The site on this UspA domain-containing protein poses a mixed chemical problem. A binder has to satisfy the backbone hydrogen-bonding groups along the edge of a β-strand, while fitting a neighbouring surface where nonpolar and charged side chains sit close together. All the structures and binding outcomes here are computed, and none has been measured in a lab.

Target sequence: MADQQEKSDRIVVGVDGSDASKQALRWAARQAELTKGVVEAVAAWNIPHLYGARAWLPPSSTEEAALKDRAHKELSDAVEETLGATPPVEVRTEVRYGTAAGVLIDASRDAAVLVVGSRGLGGFSGLLLGSVAQHCVQHAACPVLVVRDAGQ

Starting design, a 92-residue minibinder: QEKRLKVGPFLGELDGERYLLFPIKDEETGDIRSLSMYLLDKDGNITPNSVELYGNDSSIRKFMSSFDNLSEDVDDEDYKKYTEKVKKIRNQ

Predicted complex (target, then binder):
């Protein structure tokens, strides 16, 4: 057991590959730097309801592993693209099964702050908050920092 | 609403970037419940880049304390100009 007696701040950030989520990741790193905390970059993965034209067929265990592996690779790539190979803070990556909002709300327990982009991959231009951000603001167990990247 | 307790706006700096900060209070308790922040460009104009913190009074005050040179020195004319620009950004 690592005998770390001091609890470091967990800065949880939702990452879905969107530009808004990459800006959220930059803000999470900034917060971890200020508080000497760690970044927990979290992505959700799920089984597509409309998995091809055969929505009634469940994926095989091989197909499930591939979905999880793709999500993890996309998360790792986003972290490296955004923060570089040697970020100034400790960054942990995790993929979790579930909806994006449900995964992030659960991860917010015992977190110092949850950081999300204002819109995700499916967000519409002109909306104030996407559905994931709105659910997190309403239900997270910690403060929520919402990052808007208006067209960058 | 415009009749919320007038707290701020504040001008502040984080990592060499200037921000205009709008704390929003609960009218009944006076507690800060959210903070809107807008990045300023080199000329002092509000950009569409923004960050909003939702939380409680203590967490928001702690977050604000991380800003350098936090100042309430924003006169009524600038306040009106800033609030009109914020409305435009939000109504894109």
């Amino acid at each position: 057991m690592a005998d770390q007696q001091e609890k470091s701040d967990r800065i949880v950030v939702g990452v879905d590959g969107s530009d808004a989520s990459k800006q959220a990741l930059r803000w999470a790193a900034r917060q971890a730097e200020l508080t000497k905390g760690v970044v927990e970059a979290v992505a959700a993965w799920n089984i597509p309801h409309l998995y091809g034209a055969r929505a009634w067929l469940p994926p095989s265990s091989t197909e499930e592993a591939a979905l999880k592996d793709r999500a993890h690779k996309e998360l790792s790539d986003a972290v490296e693209e955004t923060l570089g190979a040697t970020p100034p803070v400790e960054v942990r990556t995790e993929v979790r099964y579930g909806t994006a909002a449900g995964v992030l709300i659960d991860a917010s327990r015992d977190a110092a702050v949850l950081v999300v982009g204002s819109r995700g991959l499916g967000g519409f231009s002109g909306l104030l908050l996407g559905s994931v951000a709105q659910h997190c603001v309403q239900h997270a167990a910690c403060p929520v920092l919402v990052v808007r990247d208006a067209g960058q | 609403q415009e009749k919320r307790l007038k707290v701020g706006p504040f001008l502040g700096e984080l990592d060499g970037e200037r921000y205009l900060l709008f704390p929003i209070k609960d009218e009944e308790t006076g507690d800060i419940r959210s903070l809107s922040m807008y990045l300023l460009d080199k000329d002092g104009n509000i950009t569409p880049n923004s960050v909003e913190l939702y939380g409680n009074d203590s967490s928001i005050r702690k977050f604000m304390s991380s800003f350098d040179n936090l100042s309430e020195d924003v006169d009524d004319e600038d306040y009106k100009k800033y609030t009109e620009k914020v409305k435009k950004i939000r109504n894109q």

The binder's fourth strand pairs with the target's strand: binder Ser50, Glu52 and Tyr54 make backbone hydrogen bonds to target Arg148, Val146 and Val144, respectively. Its first two strands and the loop between them meet a target helix carrying Trp27 and Arg30. Each round edits the running best, which at first is the starting design. Edits always refer to the binder.

## Round 1: Phe22Ile/Asn49Phe

Phe22, in the second strand, has no stable contact with the target. Asn49, in the fourth, only grazes target Arg148, Asp149 and Ala150.

The result is a predicted gain, and this design becomes the running best. Phe49 lies against target Trp27, Val147 and Asp149, while binder Pro48 gains a backbone hydrogen bond to target Ala150 and contact with Gly151. Ile22 stays out of the interface. A ring that bridges the target's helix and strand is the likely explanation, although the two edits are not tested separately.

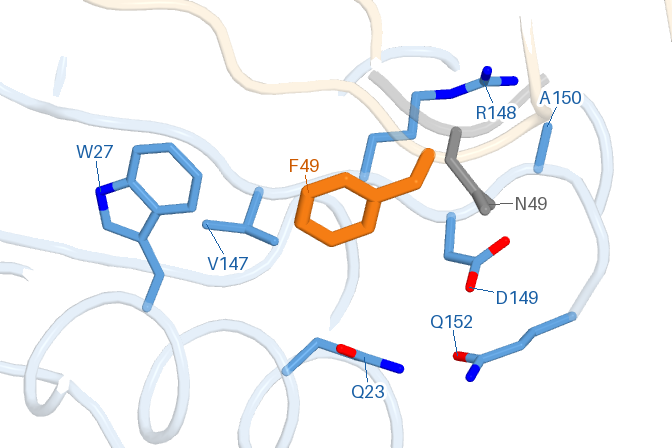
Asn49Phe near target Trp27, Val147 and Asp149, with the old side chain in gray, the new one in orange and target residues in blue. The close-ups each come from a single predicted structure, whose polar contacts are dashed; the description keeps to bonds found in a majority of the models.

## Round 2: Tyr54Gln/Gln92Ile

Tyr54 rests its side chain on target Val137 and Val146. Gln92, the binder's last residue, brushes target Gly126.

Computed binding goes down, so both edits are dropped. Gln54 keeps the backbone bond to target Val144 and still reaches Val137, but loses Val146. Ile92 makes no lasting contact. Binder Leu14 and Phe63 gain contact with target Arg30 and Trp27, respectively, without making up the difference. A flexible polar amide probably covers the valines less well than a broad ring.

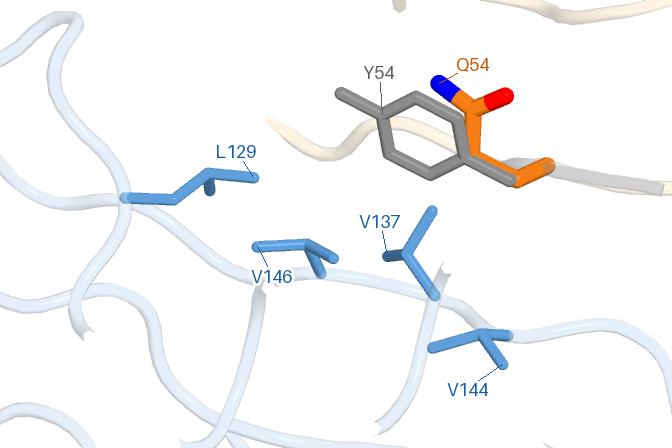
Tyr54Gln beside target Leu129, Val137, Val144 and Val146.

## Round 3: Phe49Ile/Lys62Asn

Phe49 spans target Trp27, Val147 and Asp149, whereas Lys62, in the binder's first helix, has no regular partner on the target.

This variant is predicted to bind worse and is set aside. Ile49 retains only target Asp149, and Asn62 adds no contact. Hydrophobicity alone seems insufficient at position 49, since the shorter, branched side chain misses the tryptophan and valine.

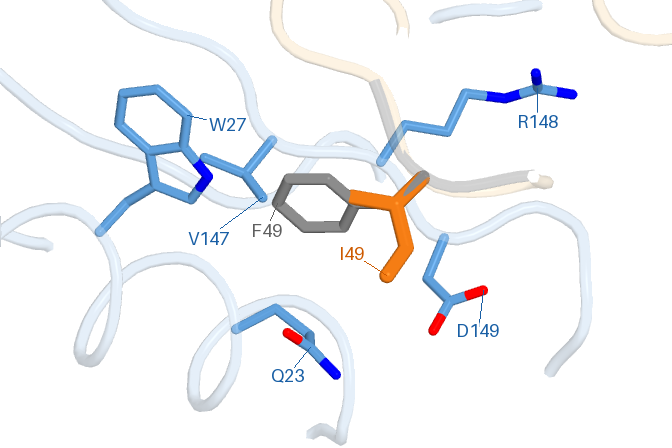
Phe49Ile with target Trp27, Val147 and Asp149.

## Round 4: Leu14Val/Gly55Val

Leu14, in the first strand, nestles against target Trp27 and Leu34. Gly55, in the loop just after the pairing strand, lightly touches target Pro143.

The predicted loss is large, and the running best stands. The model cannot place this binder reliably, so there are no new contacts to interpret. Valine might be too short at position 14, or too bulky and restrictive at 55, but either explanation is a guess.

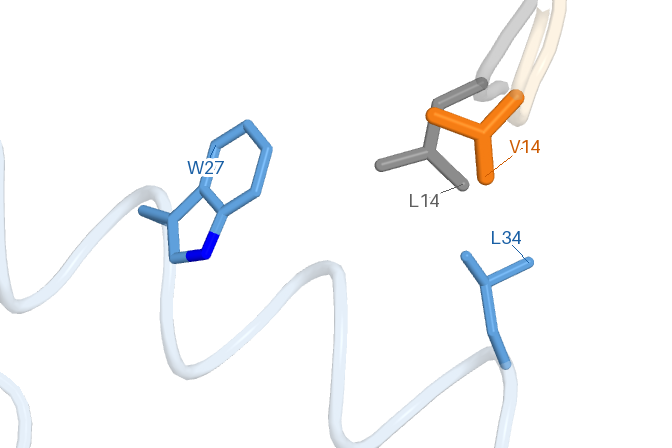
Leu14Val with target Trp27 and Leu34.

## Round 5: Leu14Gly/Ser50Lys

Leu14 again starts against target Trp27 and Leu34, and Ser50 pairs through its backbone with target Arg148.

By the model, this design is far less likely to bind, and it is discarded. Gly14 only skims target Arg30. Binder Asp15 loses its packing and salt bridge with that arginine, and binder Pro48 no longer rests on target Ala150. Lys50 keeps the backbone bond but puts a positive charge near target Arg148. Lost nonpolar contact and charge repulsion could both contribute.

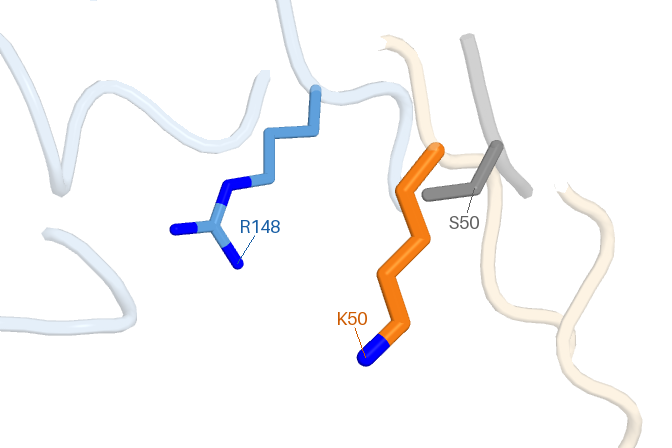
Ser50Lys next to target Arg148.

## Round 6: Asp15Trp/Glu52Met

Asp15, in a loop, lies against target Arg30 and forms a salt bridge with it. Glu52 bonds to target Val146 through the backbone.

Computed binding is about the same, so the edits are not kept. Trp15 contacts target Trp27 and Arg30, but the salt bridge is gone, as is the hydrogen bond from binder Tyr19 to that arginine. Met52 preserves the strand pairing. The added packing may roughly offset the lost polar interactions.

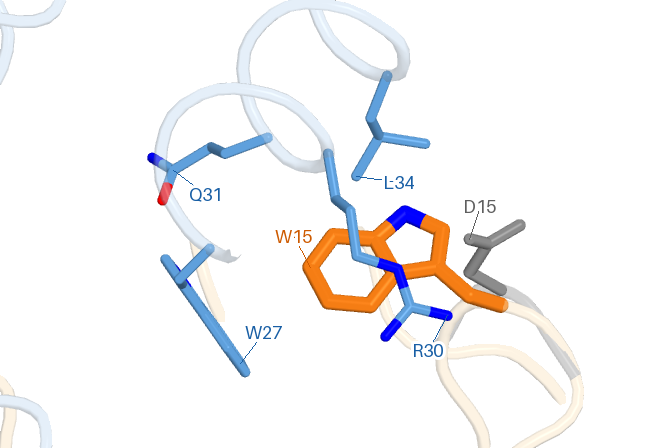
Asp15Trp among target Trp27, Arg30, Gln31 and Leu34.

## Round 7: Glu52Lys/Leu53Ser

These neighbours lie in the pairing strand, where Glu52 makes its backbone bond to target Val146 and Leu53 leans on target Leu145.

The modelled interaction gets weaker, and neither edit stays. Lys52 holds the backbone bond, but Ser53 only grazes target Val144 and Leu145. Binder Val51 also loses target Leu145, though binder Leu14 picks up target Arg30. The likeliest cost is that a small polar side chain leaves the target's leucine poorly covered, but the charge reversal may also matter.

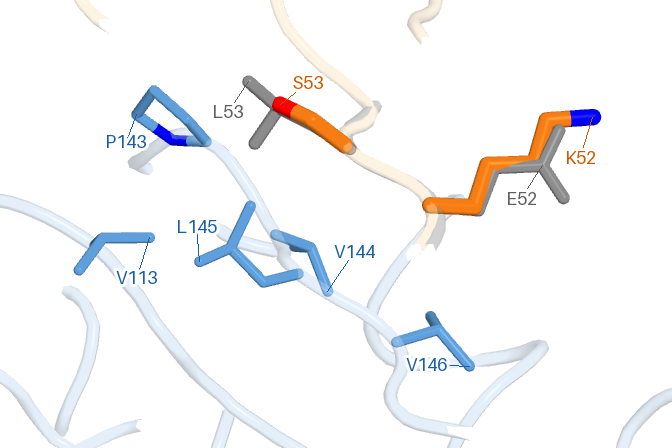
Glu52Lys/Leu53Ser opposite target Val144, Leu145 and Val146.

## Round 8: Thr83Leu/Val86Ile

Thr83 and Val86 belong to the binder's second helix, and neither has a persistent target contact.

Computed binding goes up, and both edits join Phe22Ile/Asn49Phe in the running best. The new side chains do not engage the target either, and the only added contact is between binder Asp15 and target Leu34. The contacts do not really explain this gain. Leucine suits a helix better than threonine does, so an effect on the binder's own fold is possible.

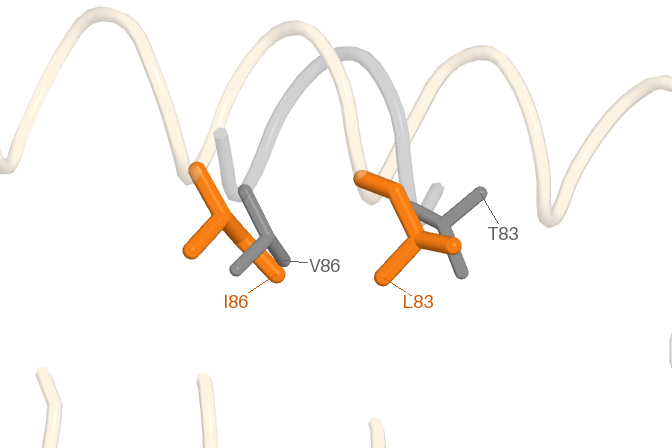
Thr83Leu/Val86Ile, with no target residue near enough to draw.

## Round 9: Met37Val/Glu52Met

Met37, in the third strand, makes glancing contact with target Leu145. Glu52 has its backbone bond to target Val146.

Predicted binding is essentially unchanged, and so the running best remains. Val37 has no stable target contact, and Met52 keeps the pairing. Binder Leu14 and Phe63 gain target Arg30 and Gln31, respectively, while binder Asp15 loses target Leu34. Neither replaced side chain appears essential.

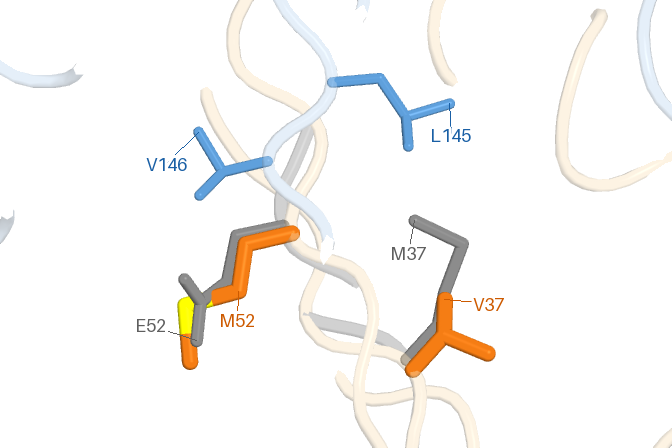
Met37Val/Glu52Met near target Leu145 and Val146.

## Round 10: Phe49Pro/Arg90Tyr

Phe49 sits against target Trp27, Val147 and Asp149. Arg90, in the second helix, just reaches target Gly126.

This pair brings a predicted loss and is dropped. Tyr90 finds target Arg148, Asp149 and Ala150, but Pro49 merely brushes target Val147 and Arg148. Binder Pro48 loses its backbone bond to target Ala150 and its contact with Gly151. Proline removes the aromatic ring and probably distorts the start of the strand, which would outweigh the tyrosine's new contacts.

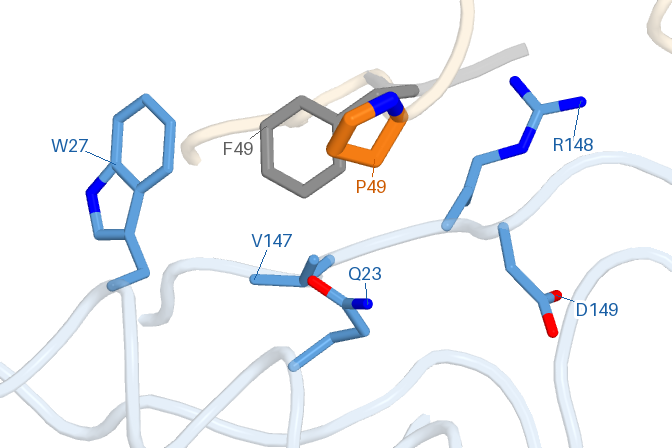
Phe49Pro with target Trp27, Val147, Arg148 and Asp149.

## Round 11: Ser50Trp/Val51Ile

Ser50 pairs with the backbone of target Arg148, and Val51 fits among target Trp27, Leu145 and Val147.

The model finds this design about as likely to bind, and it is not carried forward. Trp50 keeps the backbone bond and lies along target Arg148 and Ala150, while binder Glu52 gains packing and a salt bridge with that arginine. However, Ile51 loses target Val147, and binder Tyr19 loses target Trp27 and Arg30. Gains along the strand seem to be cancelled by losses nearby.

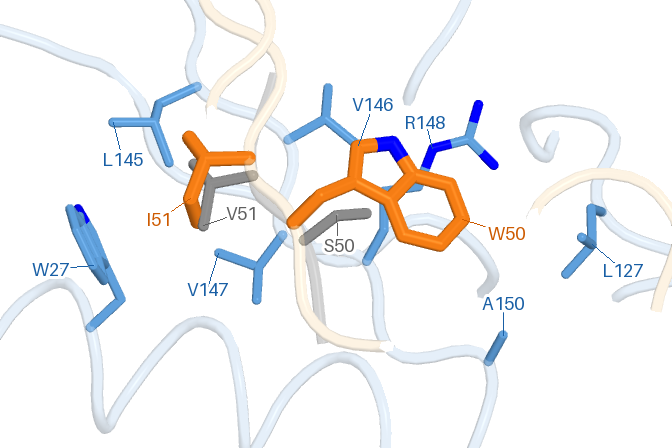
Ser50Trp/Val51Ile with target Trp27, Leu145, Val147, Arg148 and Ala150.

## Round 12: Glu17Val/Glu52Leu

Glu17, in the second strand, forms a salt bridge with target Arg30. Glu52 is backbone-paired with target Val146.

Computed binding falls sharply, and the edits are rejected. Val17 has no lasting target contact, and binder Asp15 also loses its salt bridge to target Arg30. Leu52 keeps the backbone bond. Since position 52 tolerates methionine, the arginine's loss of its acidic partners is the more plausible cause.

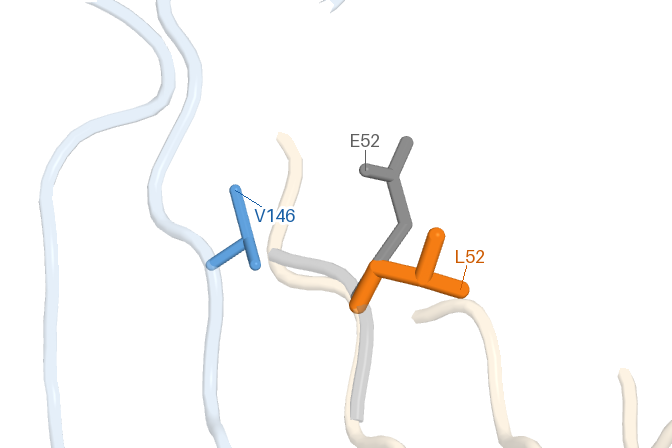
Glu52Leu across from target Val146.

## Round 13: Phe49Tyr/Ser59His

Phe49 contacts target Trp27, Val147 and Asp149, while Ser59, in the first helix, skims target Pro143.

The variant is less likely to bind, by the model, and is not kept. Tyr49 holds target Val147 but trades Trp27 and Asp149 for Gln23, and His59 settles on target Pro143. Binder Pro48 loses its bond to target Ala150. Binder Leu14 and Asp15 leave target Leu34, although Leu14 and binder Phe63 gain other contacts on that helix. The added hydroxyl may push the ring out of its former seat.

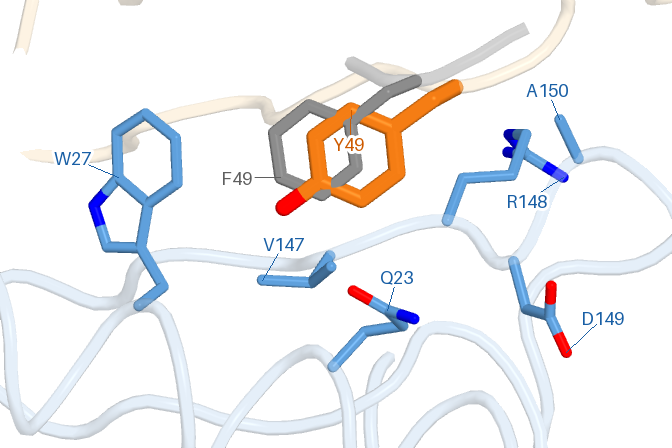
Phe49Tyr with target Gln23, Trp27, Val147 and Asp149.

## Round 14: Glu52Ile/Tyr54Lys

Glu52 and Tyr54 make backbone bonds to target Val146 and Val144, respectively, and the tyrosine covers target Val137 and Val146.

Predicted binding is worse, leaving the running best in place. Both backbone bonds survive, but the Lys54 side chain keeps only target Val137. Binder Phe63 gains target Gln31, and binder Asp15 loses target Leu34. A narrow, charged side chain is probably a poor match for the valine patch.

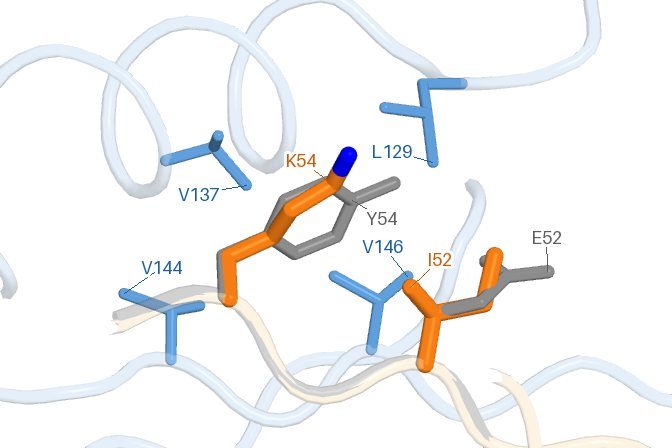
Glu52Ile/Tyr54Lys beside target Val137, Val144 and Val146.

## Round 15: Glu17Arg/Tyr54Met

Glu17 pairs its charge with target Arg30, and Tyr54 lies over target Val137 and Val146.

The modelled interaction weakens, so these edits are dropped. Arg17 brings a like charge close to target Arg30, which loses its hydrogen bond from binder Tyr19. Met54 keeps the backbone bond and target Val137 but misses Val146, despite being nonpolar. Either edit could be responsible. Binder Asp15 retains its salt bridge, which may be why the loss is smaller than in round 12.

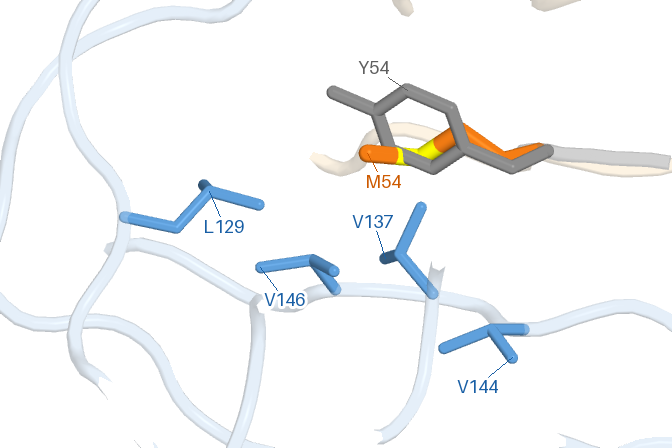
Tyr54Met near target Leu129, Val137, Val144 and Val146.

## Round 16: Lys25Val/Tyr54Thr

Lys25, in the second strand, has no consistent target contact. Tyr54 bonds to the backbone of target Val144 and rests on Val137 and Val146.

The outcome is a predicted loss, and neither edit is adopted. Val25 stays out of the interface, while Thr54 keeps the backbone bond and target Val137 but loses Val146. Binder Phe63 and Asp15 shift as in round 14. Every replacement tried for Tyr54 gives up the same valine, which suggests that the ring's reach matters, though each comes with a second edit.

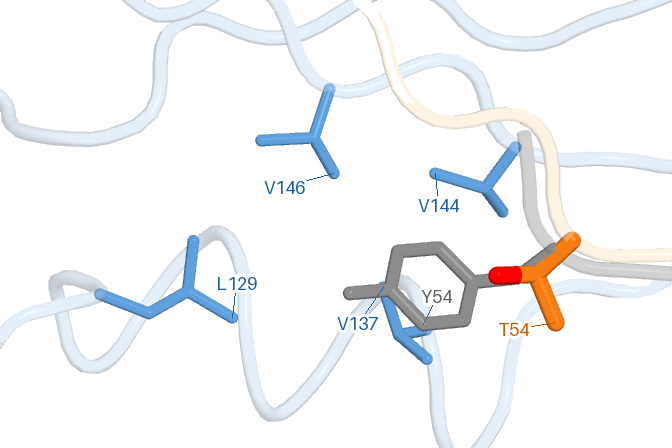
Tyr54Thr with target Leu129, Val137, Val144 and Val146.

## The overall best

The best design comes from round 8 and carries Phe22Ile/Asn49Phe/Thr83Leu/Val86Ile. It is predicted to bind better than the start, and its interface is modelled with confidence.

Final sequence: QEKRLKVGPFLGELDGERYLLIPIKDEETGDIRSLSMYLLDKDGNITPFSVELYGNDSSIRKFMSSFDNLSEDVDDEDYKKYLEKIKKIRNQ

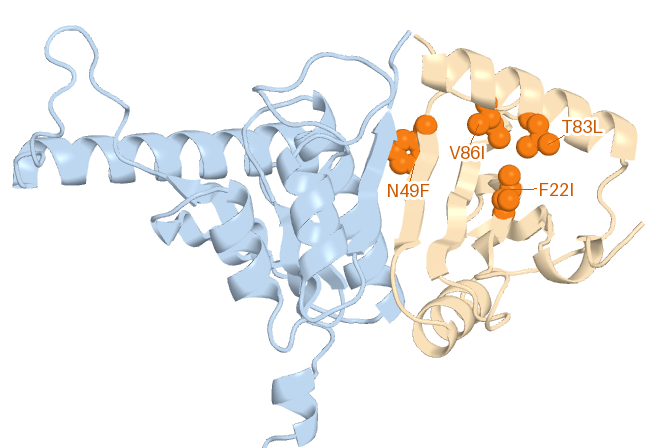
The whole final complex, with the target in pale blue, the binder in pale orange and the side chains changed by Phe22Ile/Asn49Phe/Thr83Leu/Val86Ile as orange spheres.

## What this target wants

The predictions favor a binder whose backbone, from position 48 to 54, pairs with target Val144 through Ala150 and is supported by well-fitted nonpolar side chains. That means phenylalanine at 49 against target Trp27 and Val147, aliphatic residues at 51 and 53 over target Leu145, and tyrosine at 54 across target Val137 and Val146. Binder position 52 works mainly through its backbone and accepts methionine as well as glutamate.

On the helix side, they favor binder Leu14 against target Trp27 and Leu34, binder Tyr19 against target Trp27 and Arg30, and negative charge near that arginine. Binder Glu17 and Asp15 supply the charge, although tryptophan can stand in at 15. Away from the interface, binder Leu83 and Ile86 are favored as a pair.

Because the edits come in pairs, these single-position preferences are inferences. With that caveat, the predictions argue against shrinking binder Leu14 or Leu53, replacing the rings at 49 and 54, stripping target Arg30 of its acidic partners, or placing positive charge beside target Arg30 or Arg148.